# A minibinder for an Algoriphagus sigma factor

The target is an ECF-subfamily RNA polymerase sigma-70 factor from Algoriphagus.

Target sequence: MTAEQIIAGVKAKDRLTTEYLYKKYSKALYTVVCRIISNKQIAEEVFHDSFINITRKIQSEYVHDGHFYTWMANICRKFAKEKNKS

Starting binder: SEEDEILKASREIFKLFQKLRKQGLSPEEIKKILKEEMEKRINDEPIYYLIFSMIVNFMEMVMNEDDGDDSIKSAEKIERKLLEEEEEEEEL

In silico complex, binder last:
């Protein structure tokens, strides 16, 4: 599936497409969080929350510009940095 | 407020996964318990299926890895490929 197909399916709330999104991107995105948060338990929680936020933003406001992974990674970094400040 | 309730539920289920893993349950035992907790959600909202699916996939990612170093190298390889795909899309 292309990024455009994934985004369209997630906007339509298609279960298989949303699962494909997770399977394709989760390992890389989790590593992004782990680079910022050293505590494994906290990193897992932050990643879980980040991915829910990503899915919701795709459904509400995301407009694809060719930088889909980078956009998701930036959300993960934002959540991780915010968690470290608390 | 609806968003807050969904996030609260997702965190509760994720913490249950973390607890069960610490107790030493197998991935199959954990999946069964998480499915039962999901079925207690009367609304059957699509978001709860997504939460369950995410937690199960995360569990399989972190519990089925035999070697932590290989897992990190694999994740870095995947990230490089994803970035390369973005660069190729721009060049076309």
């Amino acid at each position: 599936m292309t990024a455009e197909q994934i985004i369209a399916g997630v906007k339509a709330k298609d279960r298989l497409t949303t699962e494909y999104l997770y399977k394709k991107y989760s390992k890389a995105l989790y590593t992004v969080v782990c680079r910022i948060i050293s505590n494994k338990q906290i990193a897992e929680e932050v990643f879980h929350d980040s991915f829910i936020n990503i899915t919701r933003k795709i459904q509400s406001e995301y407009v694809h510009d060719g930088h889909f992974y980078t956009w998701m990674a930036n959300i993960c970094r934002k959540f991780a940095k915010e968690k470290n400040k608390s | 407020s609806e968003e807050d309730e969904i996030l609260k539920a997702s965190r509760e289920i994720f913490k249950l996964f973390q607890k069960l893993r610490k107790q030493g349950l197998s991935p199959e035992e954990i999946k069964k318990i998480l499915k039962e907790e999901m079925e207690k959600r009367i609304n059957d909202e699509p978001i709860y299926y997504l939460i369950f699916s995410m937690i199960v996939n995360f569990m399989e990612m972190v519990m089925n890895e035999d070697d932590g170093d290989d897992s990190i190298k694999s994740a870095e390889k995947i990230e490089r490929k994803l970035l390369e795909e973005e660069e190729e899309e721009e060049e076309l």

Every structure and binding change here is a model's prediction, not a measurement.

## Helix 1 and the opposite flank

Round 1 makes Lys22Asp and Asp70Tyr in the binder. Lys22, in helix 1, grazes target Gln41, while loop residue Asp70 has no steady partner. The complex is predicted to be tighter than the starting one, so this variant becomes the parent sequence, the basis for further substitutions. Asp22 hydrogen-bonds to Gln41, which may help, while Tyr70 finds no lasting contact in this model.

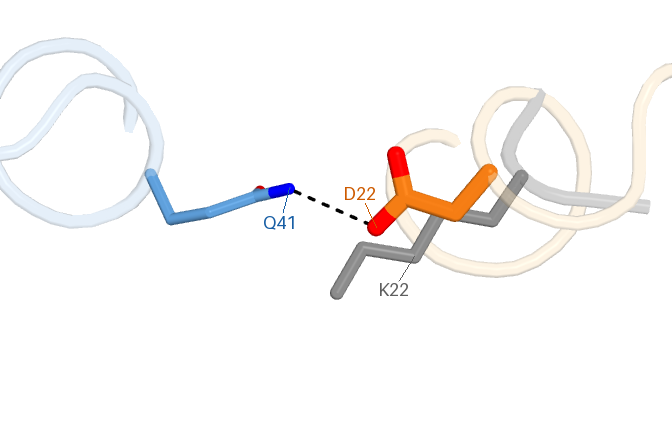
Lys22Asp beside Gln41, with the old side chain gray, the new one orange and target residues blue. The close-ups each come from a single predicted structure, whose polar contacts are dashed; only those that persist from model to model count as bonds in the text.

Round 2 tries Gln18Glu and Glu79Asp. Gln18 hydrogen-bonds to target Gln41 and Glu44; Glu79, in helix 4, touches target Ala28 and Tyr69 and forms a salt bridge with Arg35. Binding-wise, the variant is predicted to be severely impaired. Glu18 puts negative charge near target Glu44 and Glu45, and the shorter Asp79 loses Arg35. Either could be costly.

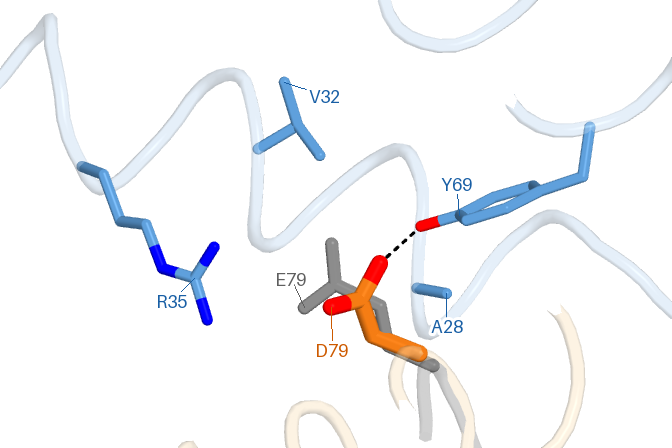
Glu79Asp with target Ala28, Val32, Arg35 and Tyr69.

Round 3 introduces Arg11His and Ala75Gly. Arg11 forms a salt bridge with target Asp49, and Ala75 rests on target Lys27. The pair seems to enhance predicted affinity and joins the parent sequence. His11 hydrogen-bonds to Asp49 and lies against target Glu45, while Gly75 only brushes the surface. Removing a methyl group may let nearby binder residues settle closer.

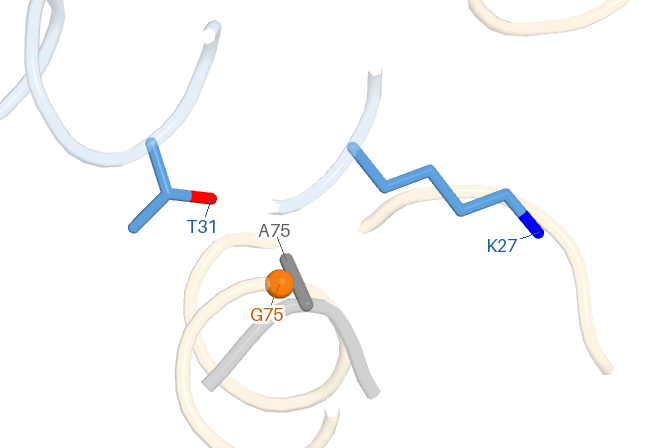
Ala75Gly with target Lys27 and Thr31.

Round 4 restores two starting residues with His11Arg and Tyr70Asp. His11 touches target Glu45 and Asp49, and Tyr70 now lies on target Lys27 and Tyr30 and hydrogen-bonds to Thr31. The variant is predicted to bind less tightly than the parent sequence. Arg11 regains its salt bridge, but Asp70 holds nothing, so the lost ring may outweigh the recovered charge pair.

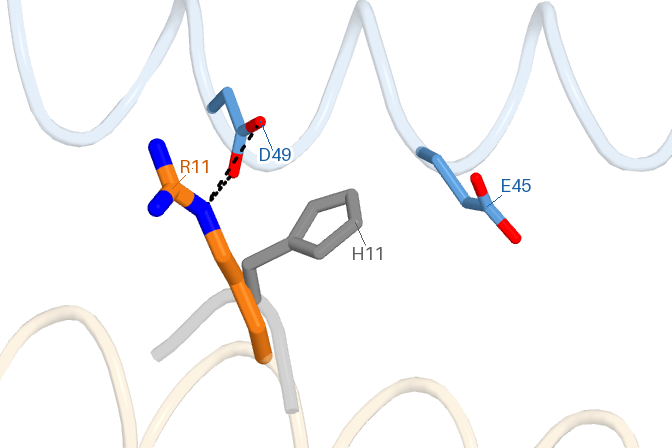
His11Arg with target Glu45 and Asp49.

## Helix 3 and the central surface

Round 5 makes Leu7Ile and Tyr49Trp. Leu7 touches target Ile52, and Tyr49, in helix 3, leans on target Arg15. Predicted binding improves, and both substitutions are kept. Ile7 has no steady contact here, while Trp49 stays on Arg15, which gains a salt bridge with the binder's Glu45. The broader ring may suit arginine's flat, charged end better.

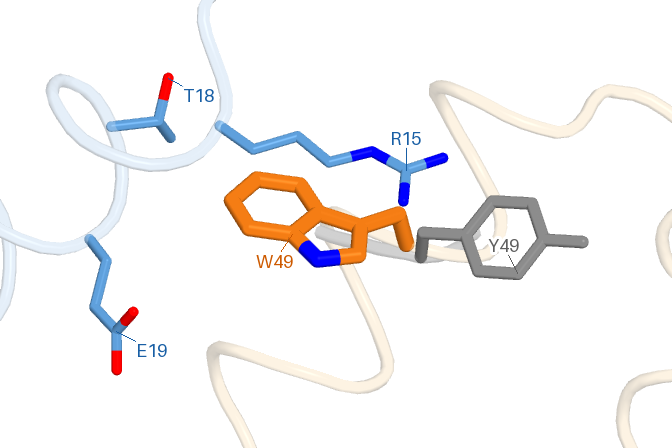
Tyr49Trp with target Arg15, Thr18 and Glu19.

Round 6 tries Leu50Asn and Met54Arg. Leu50 sits against target Ile52 and Thr55, and Met54 among target Tyr22, His48, Phe51 and Ile52. The substitutions seem to diminish predicted affinity sharply. Asn50 hardly reaches the target, and Arg54 hydrogen-bonds to Thr55 but loses His48 and Ile52. This largely hydrophobic patch probably repays polar groups poorly for the water they shed.

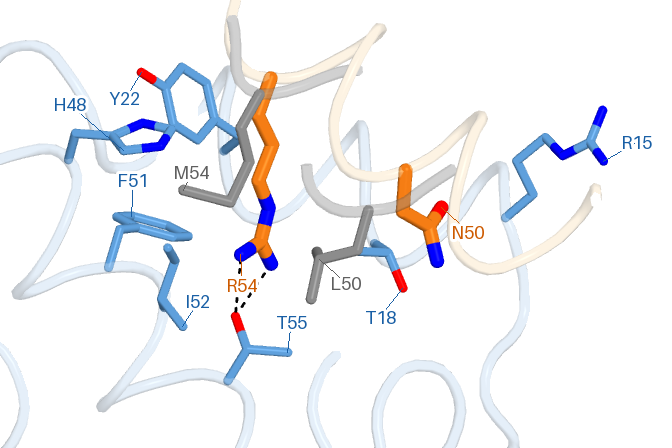
Met54Arg and Leu50Asn with target Arg15, Thr18, Tyr22, His48, Phe51, Ile52 and Thr55.

Round 7 combines Phe58Ser and Glu89Ser. Phe58 nestles against target Tyr30, Glu44 and Phe47, while Glu89, in helix 4, skims target Ala3 and His64. The modelled complex is far weaker than that of the parent sequence. Ser58 merely grazes target Tyr22, and Ser89 has no steady partner. Since Glu89 had little to lose, the missing aromatic ring is the likelier cause.

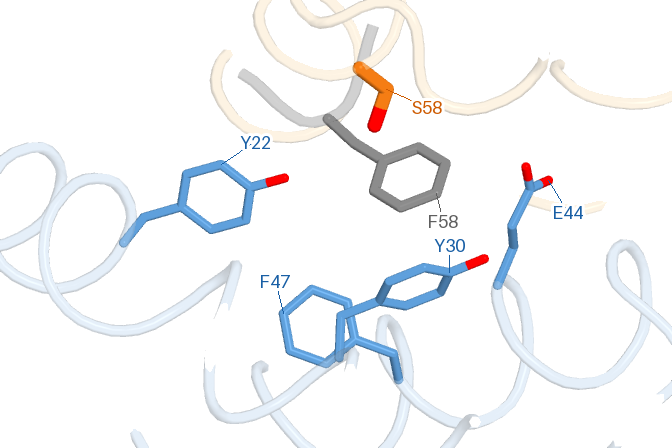
Phe58Ser with target Tyr22, Tyr30, Glu44 and Phe47.

Round 8 changes helix 1 with Glu3Gln and Phe14Tyr. Glu3 forms a salt bridge with target Arg56, and Phe14 covers target Glu44, Glu45 and His48. Binding-wise, the variant is expected to be greatly impaired. Gln3 touches Arg56 without the charge pair, and Tyr14 hydrogen-bonds to Glu44 but leaves Glu45. The added hydroxyl may disturb the helix's fit, as binder Ser10 also loses its hydrogen bond to His48.

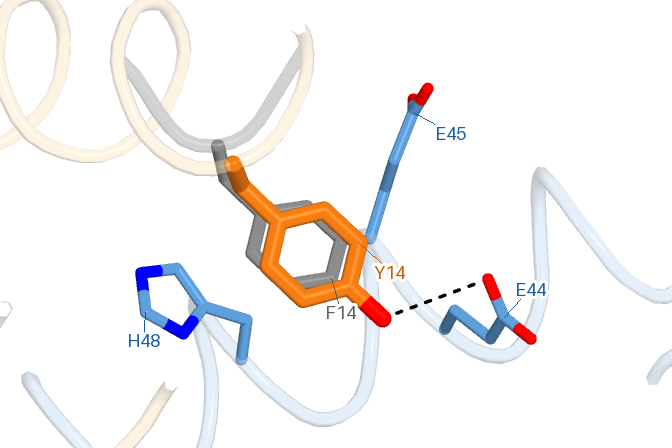
Phe14Tyr with target Glu44, Glu45 and His48.

Round 9 pairs Leu50Glu with Phe58Leu. Leu50 contacts target Ile52 and Thr55, and Phe58 contacts target Tyr30, Glu44 and Phe47. Together they seem to lower predicted affinity. Glu50 reaches target Arg56 and Gln59, while Leu58 retains only Phe47. A new salt bridge and hydrogen bond apparently cannot replace the lost nonpolar contact.

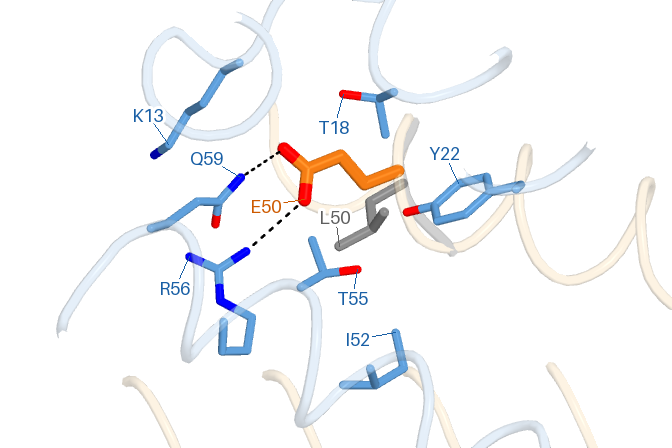
Leu50Glu with target Lys13, Thr18, Tyr22, Ile52, Thr55, Arg56 and Gln59.

Round 10 makes Leu50Val, Met54Tyr, Ile55Gln and Ile72Gln. Leu50 and Met54 share the patch around target Ile52, Ile55 touches target His48, and Ile72 touches target Thr31. The variant is predicted to bind much less tightly than the parent sequence. Val50 contacts only target Thr18, Tyr54 hydrogen-bonds to target Thr55 but loses His48, and both glutamines make only glancing contact. The loss may be spread over several poorer fits.

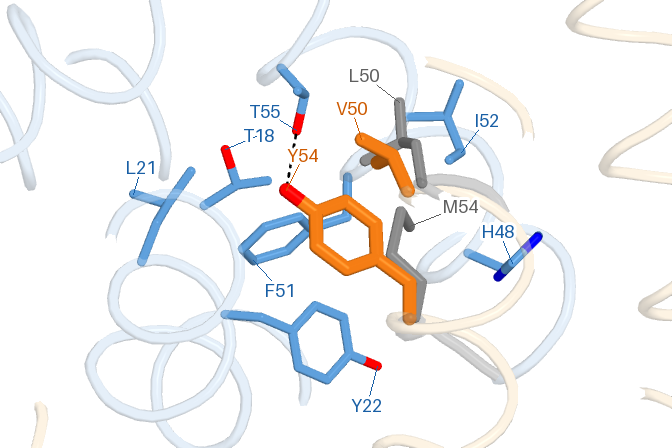
Met54Tyr and Leu50Val with target Thr18, Leu21, Tyr22, His48, Phe51, Ile52 and Thr55.

## Around the center and along helix 4

Round 11 reverses earlier substitutions with Trp49Tyr and Gly75Ala. Trp49 lies on target Arg15, and Gly75 skims target Lys27, Ala28 and Thr31. Computed binding is impaired. Tyr49 still meets Arg15 and Ala75 presses on Lys27 and Thr31, but binder Glu45 loses its salt bridge and the contacts of Leu50 and Met54 shift. This agrees with rounds 3 and 5 without showing which position matters more.

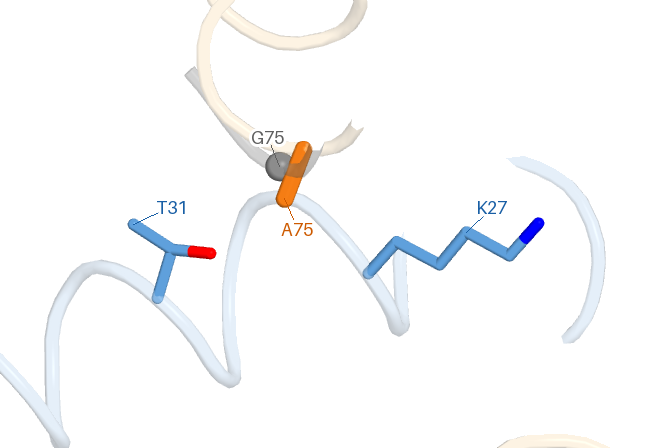
Gly75Ala with target Lys27 and Thr31.

Round 12 introduces Lys15Glu, Gln18Glu, Ile55Ala and Glu86Asp. Lys15 grazes target Glu45, Gln18 bonds to target Gln41 and Glu44, and Ile55 touches target His48. Glu86 hydrogen-bonds to the target backbone from Phe68 to Thr70. The set seems to diminish modelled affinity. Asp86 preserves those bonds, whereas Glu15 and Ala55 lack steady contacts and Glu18 faces the like-charged Glu44. The cost therefore probably lies outside position 86.

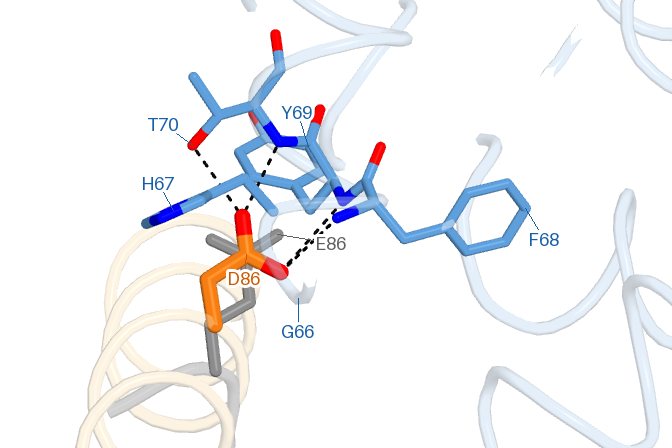
Glu86Asp with target Gly66, His67, Phe68, Tyr69 and Thr70.

Round 13 tries Glu3Trp and Pro46Glu. Glu3 pairs with target Arg56, and Pro46, in helix 3, brushes target Lys13. The variant is predicted to bind about as tightly as the parent sequence, which stays in place. Trp3 lies on target Ile52 and Arg56, and Glu46 forms a salt bridge with target Arg15. These gains may simply offset the lost charge pair.

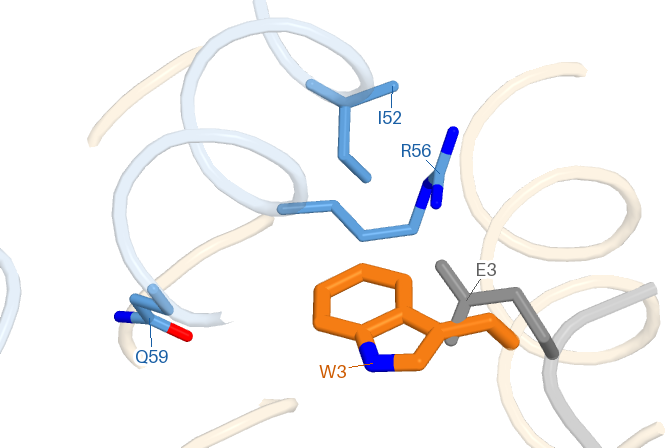
Glu3Trp with target Ile52, Arg56 and Gln59.

Round 14 combines Met54Arg and Leu82Lys. Met54 occupies the central patch, and Leu82 rests against target Lys24, Tyr25 and Tyr69. Binding-wise, the prediction is much worse. Arg54 hydrogen-bonds to the backbone of target Thr18 but loses His48, Lys82 has no steady contact, and the binder shifts on the target. Both sites probably resist a charge in place of a hydrophobic side chain.

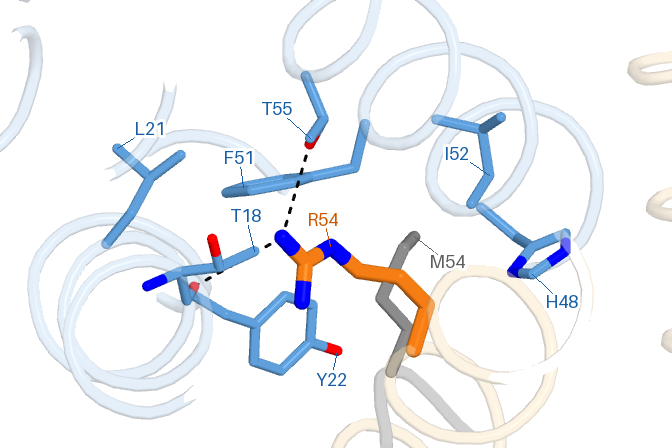
Met54Arg with target Thr18, Leu21, Tyr22, His48, Phe51, Ile52 and Thr55.

## The surface facing helices 1 and 3

Round 15 makes Gln18Arg, Glu45Pro, Trp49Tyr and Leu50Phe. Gln18 bonds to target Gln41 and Glu44, binder Glu45 and Trp49 both engage target Arg15, and Leu50 touches target Ile52 and Thr55. The combination seems to reduce predicted affinity steeply. Tyr49 keeps Arg15, and Phe50 lies on target Thr18 and Phe51. Arg18 touches Gln41 without hydrogen bonds and Pro45 gives up the salt bridge, so lost polar contacts may be responsible.

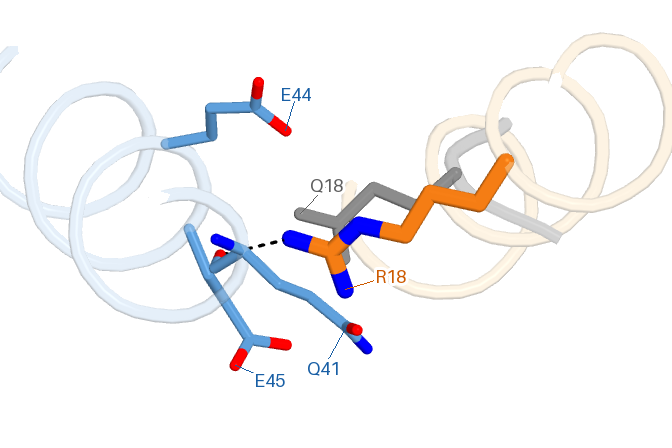
Gln18Arg with target Gln41, Glu44 and Glu45.

Round 16 introduces Phe14Leu, Leu50Phe, Ser53Met and Asp67Ser. Phe14 covers target Glu44, Glu45 and His48, Leu50 touches target Ile52 and Thr55, and Ser53 and Asp67 have no steady partners. The modelled complex is tighter, and this variant becomes the parent sequence. Leu14 gives up His48, and Ser67 remains free. Phe50 spans target Thr18, Phe51, Ile52 and Thr55, while Met53 reaches target Thr18, Glu19 and Tyr22. Fuller coverage of the center is a plausible reason, though round 15 shows that Phe50 guarantees no gain.

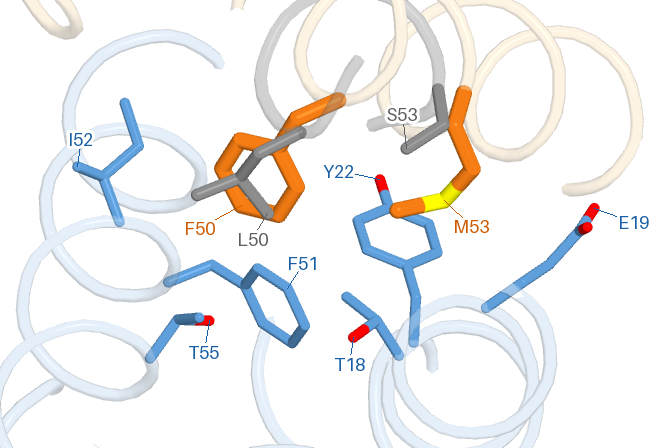
Leu50Phe and Ser53Met with target Thr18, Glu19, Tyr22, Phe51, Ile52 and Thr55.

## The rim near target Tyr30 and Glu44

Round 17 tries Val62Met and Asp69Pro. Val62 grazes target Tyr30, and Asp69, in a loop, has no steady contact. Predicted binding is essentially unchanged, and neither substitution is kept. Met62 settles against Tyr30 and Pro69 stays free, suggesting that extra contact here adds little.

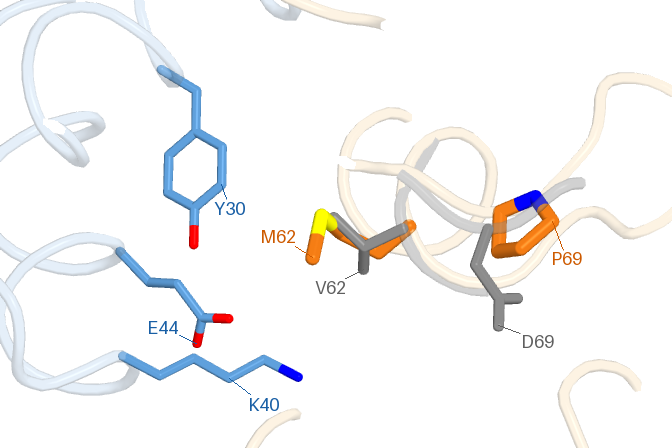
Val62Met and Asp69Pro with target Tyr30, Lys40 and Glu44.

Round 18 pairs Arg21Lys with Asp69Pro. Arg21 forms a salt bridge with target Glu44 but sits near the like-charged Lys40, and Asp69 is again unpartnered. The pair seems to leave predicted affinity intact and is not carried forward. Lys21 keeps the bridge and avoids Lys40, while Pro69 makes no steady contact. Either positive residue apparently serves.

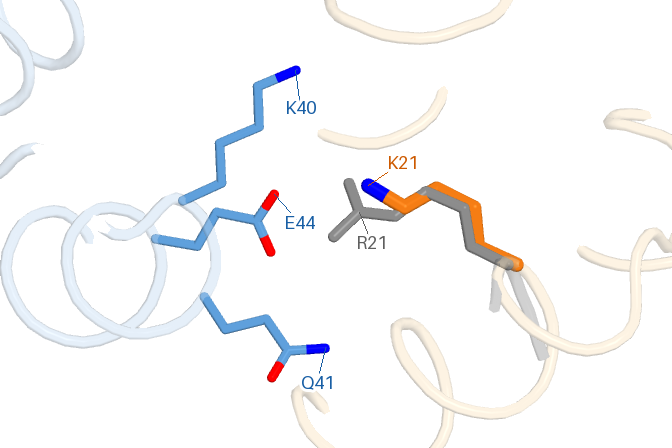
Arg21Lys with target Lys40, Gln41 and Glu44.

## What this target wants

The best design comes from round 16. It carries the substitutions of rounds 1, 3, 5 and 16, has a confidently modelled interface, and is predicted to bind far better than the starting binder.

Final binder: SEEDEIIKASHEILKLFQKLRDQGLSPEEIKKILKEEMEKRINDEPIYWFIFMMIVNFMEMVMNEDSGDYSIKSGEKIERKLLEEEEEEEEL

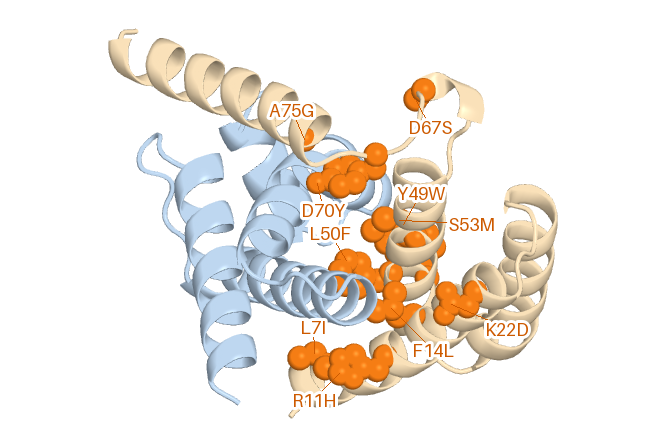
The final complex, with the target pale blue, the binder pale orange and side chains that differ from the start as orange spheres.

Substitutions always came in groups, so preferences at single positions are inferences. The predictions favor a hydrophobic face on binder helix 3: Phe50, Met53 and Met54 over the target's Thr18, Tyr22, Phe51 and Ile52, Ile55 against His48, and Phe58 against Tyr30 and Phe47. Beside it, they favor Trp49 on target Arg15.

On helix 1, they favor His11 near target Asp49, a nonpolar residue at 14, neutral Gln18 bonding to target Gln41 and Glu44, and a positive charge at 21. On the opposite flank, they favor Tyr70 and a tiny Gly75 near target Lys27 and Thr31, Glu79 reaching target Arg35, and Leu82 against target Tyr25 and Tyr69. Glu86 holds the target backbone in a contact that aspartate can also make.

The predictions argue against polar or charged residues at binder positions 50, 54, 55 and 82, smaller side chains at 58, tyrosine at 14, and either charge at 18. New hydrogen bonds and salt bridges do not appear to make up for lost hydrophobic contact at the center.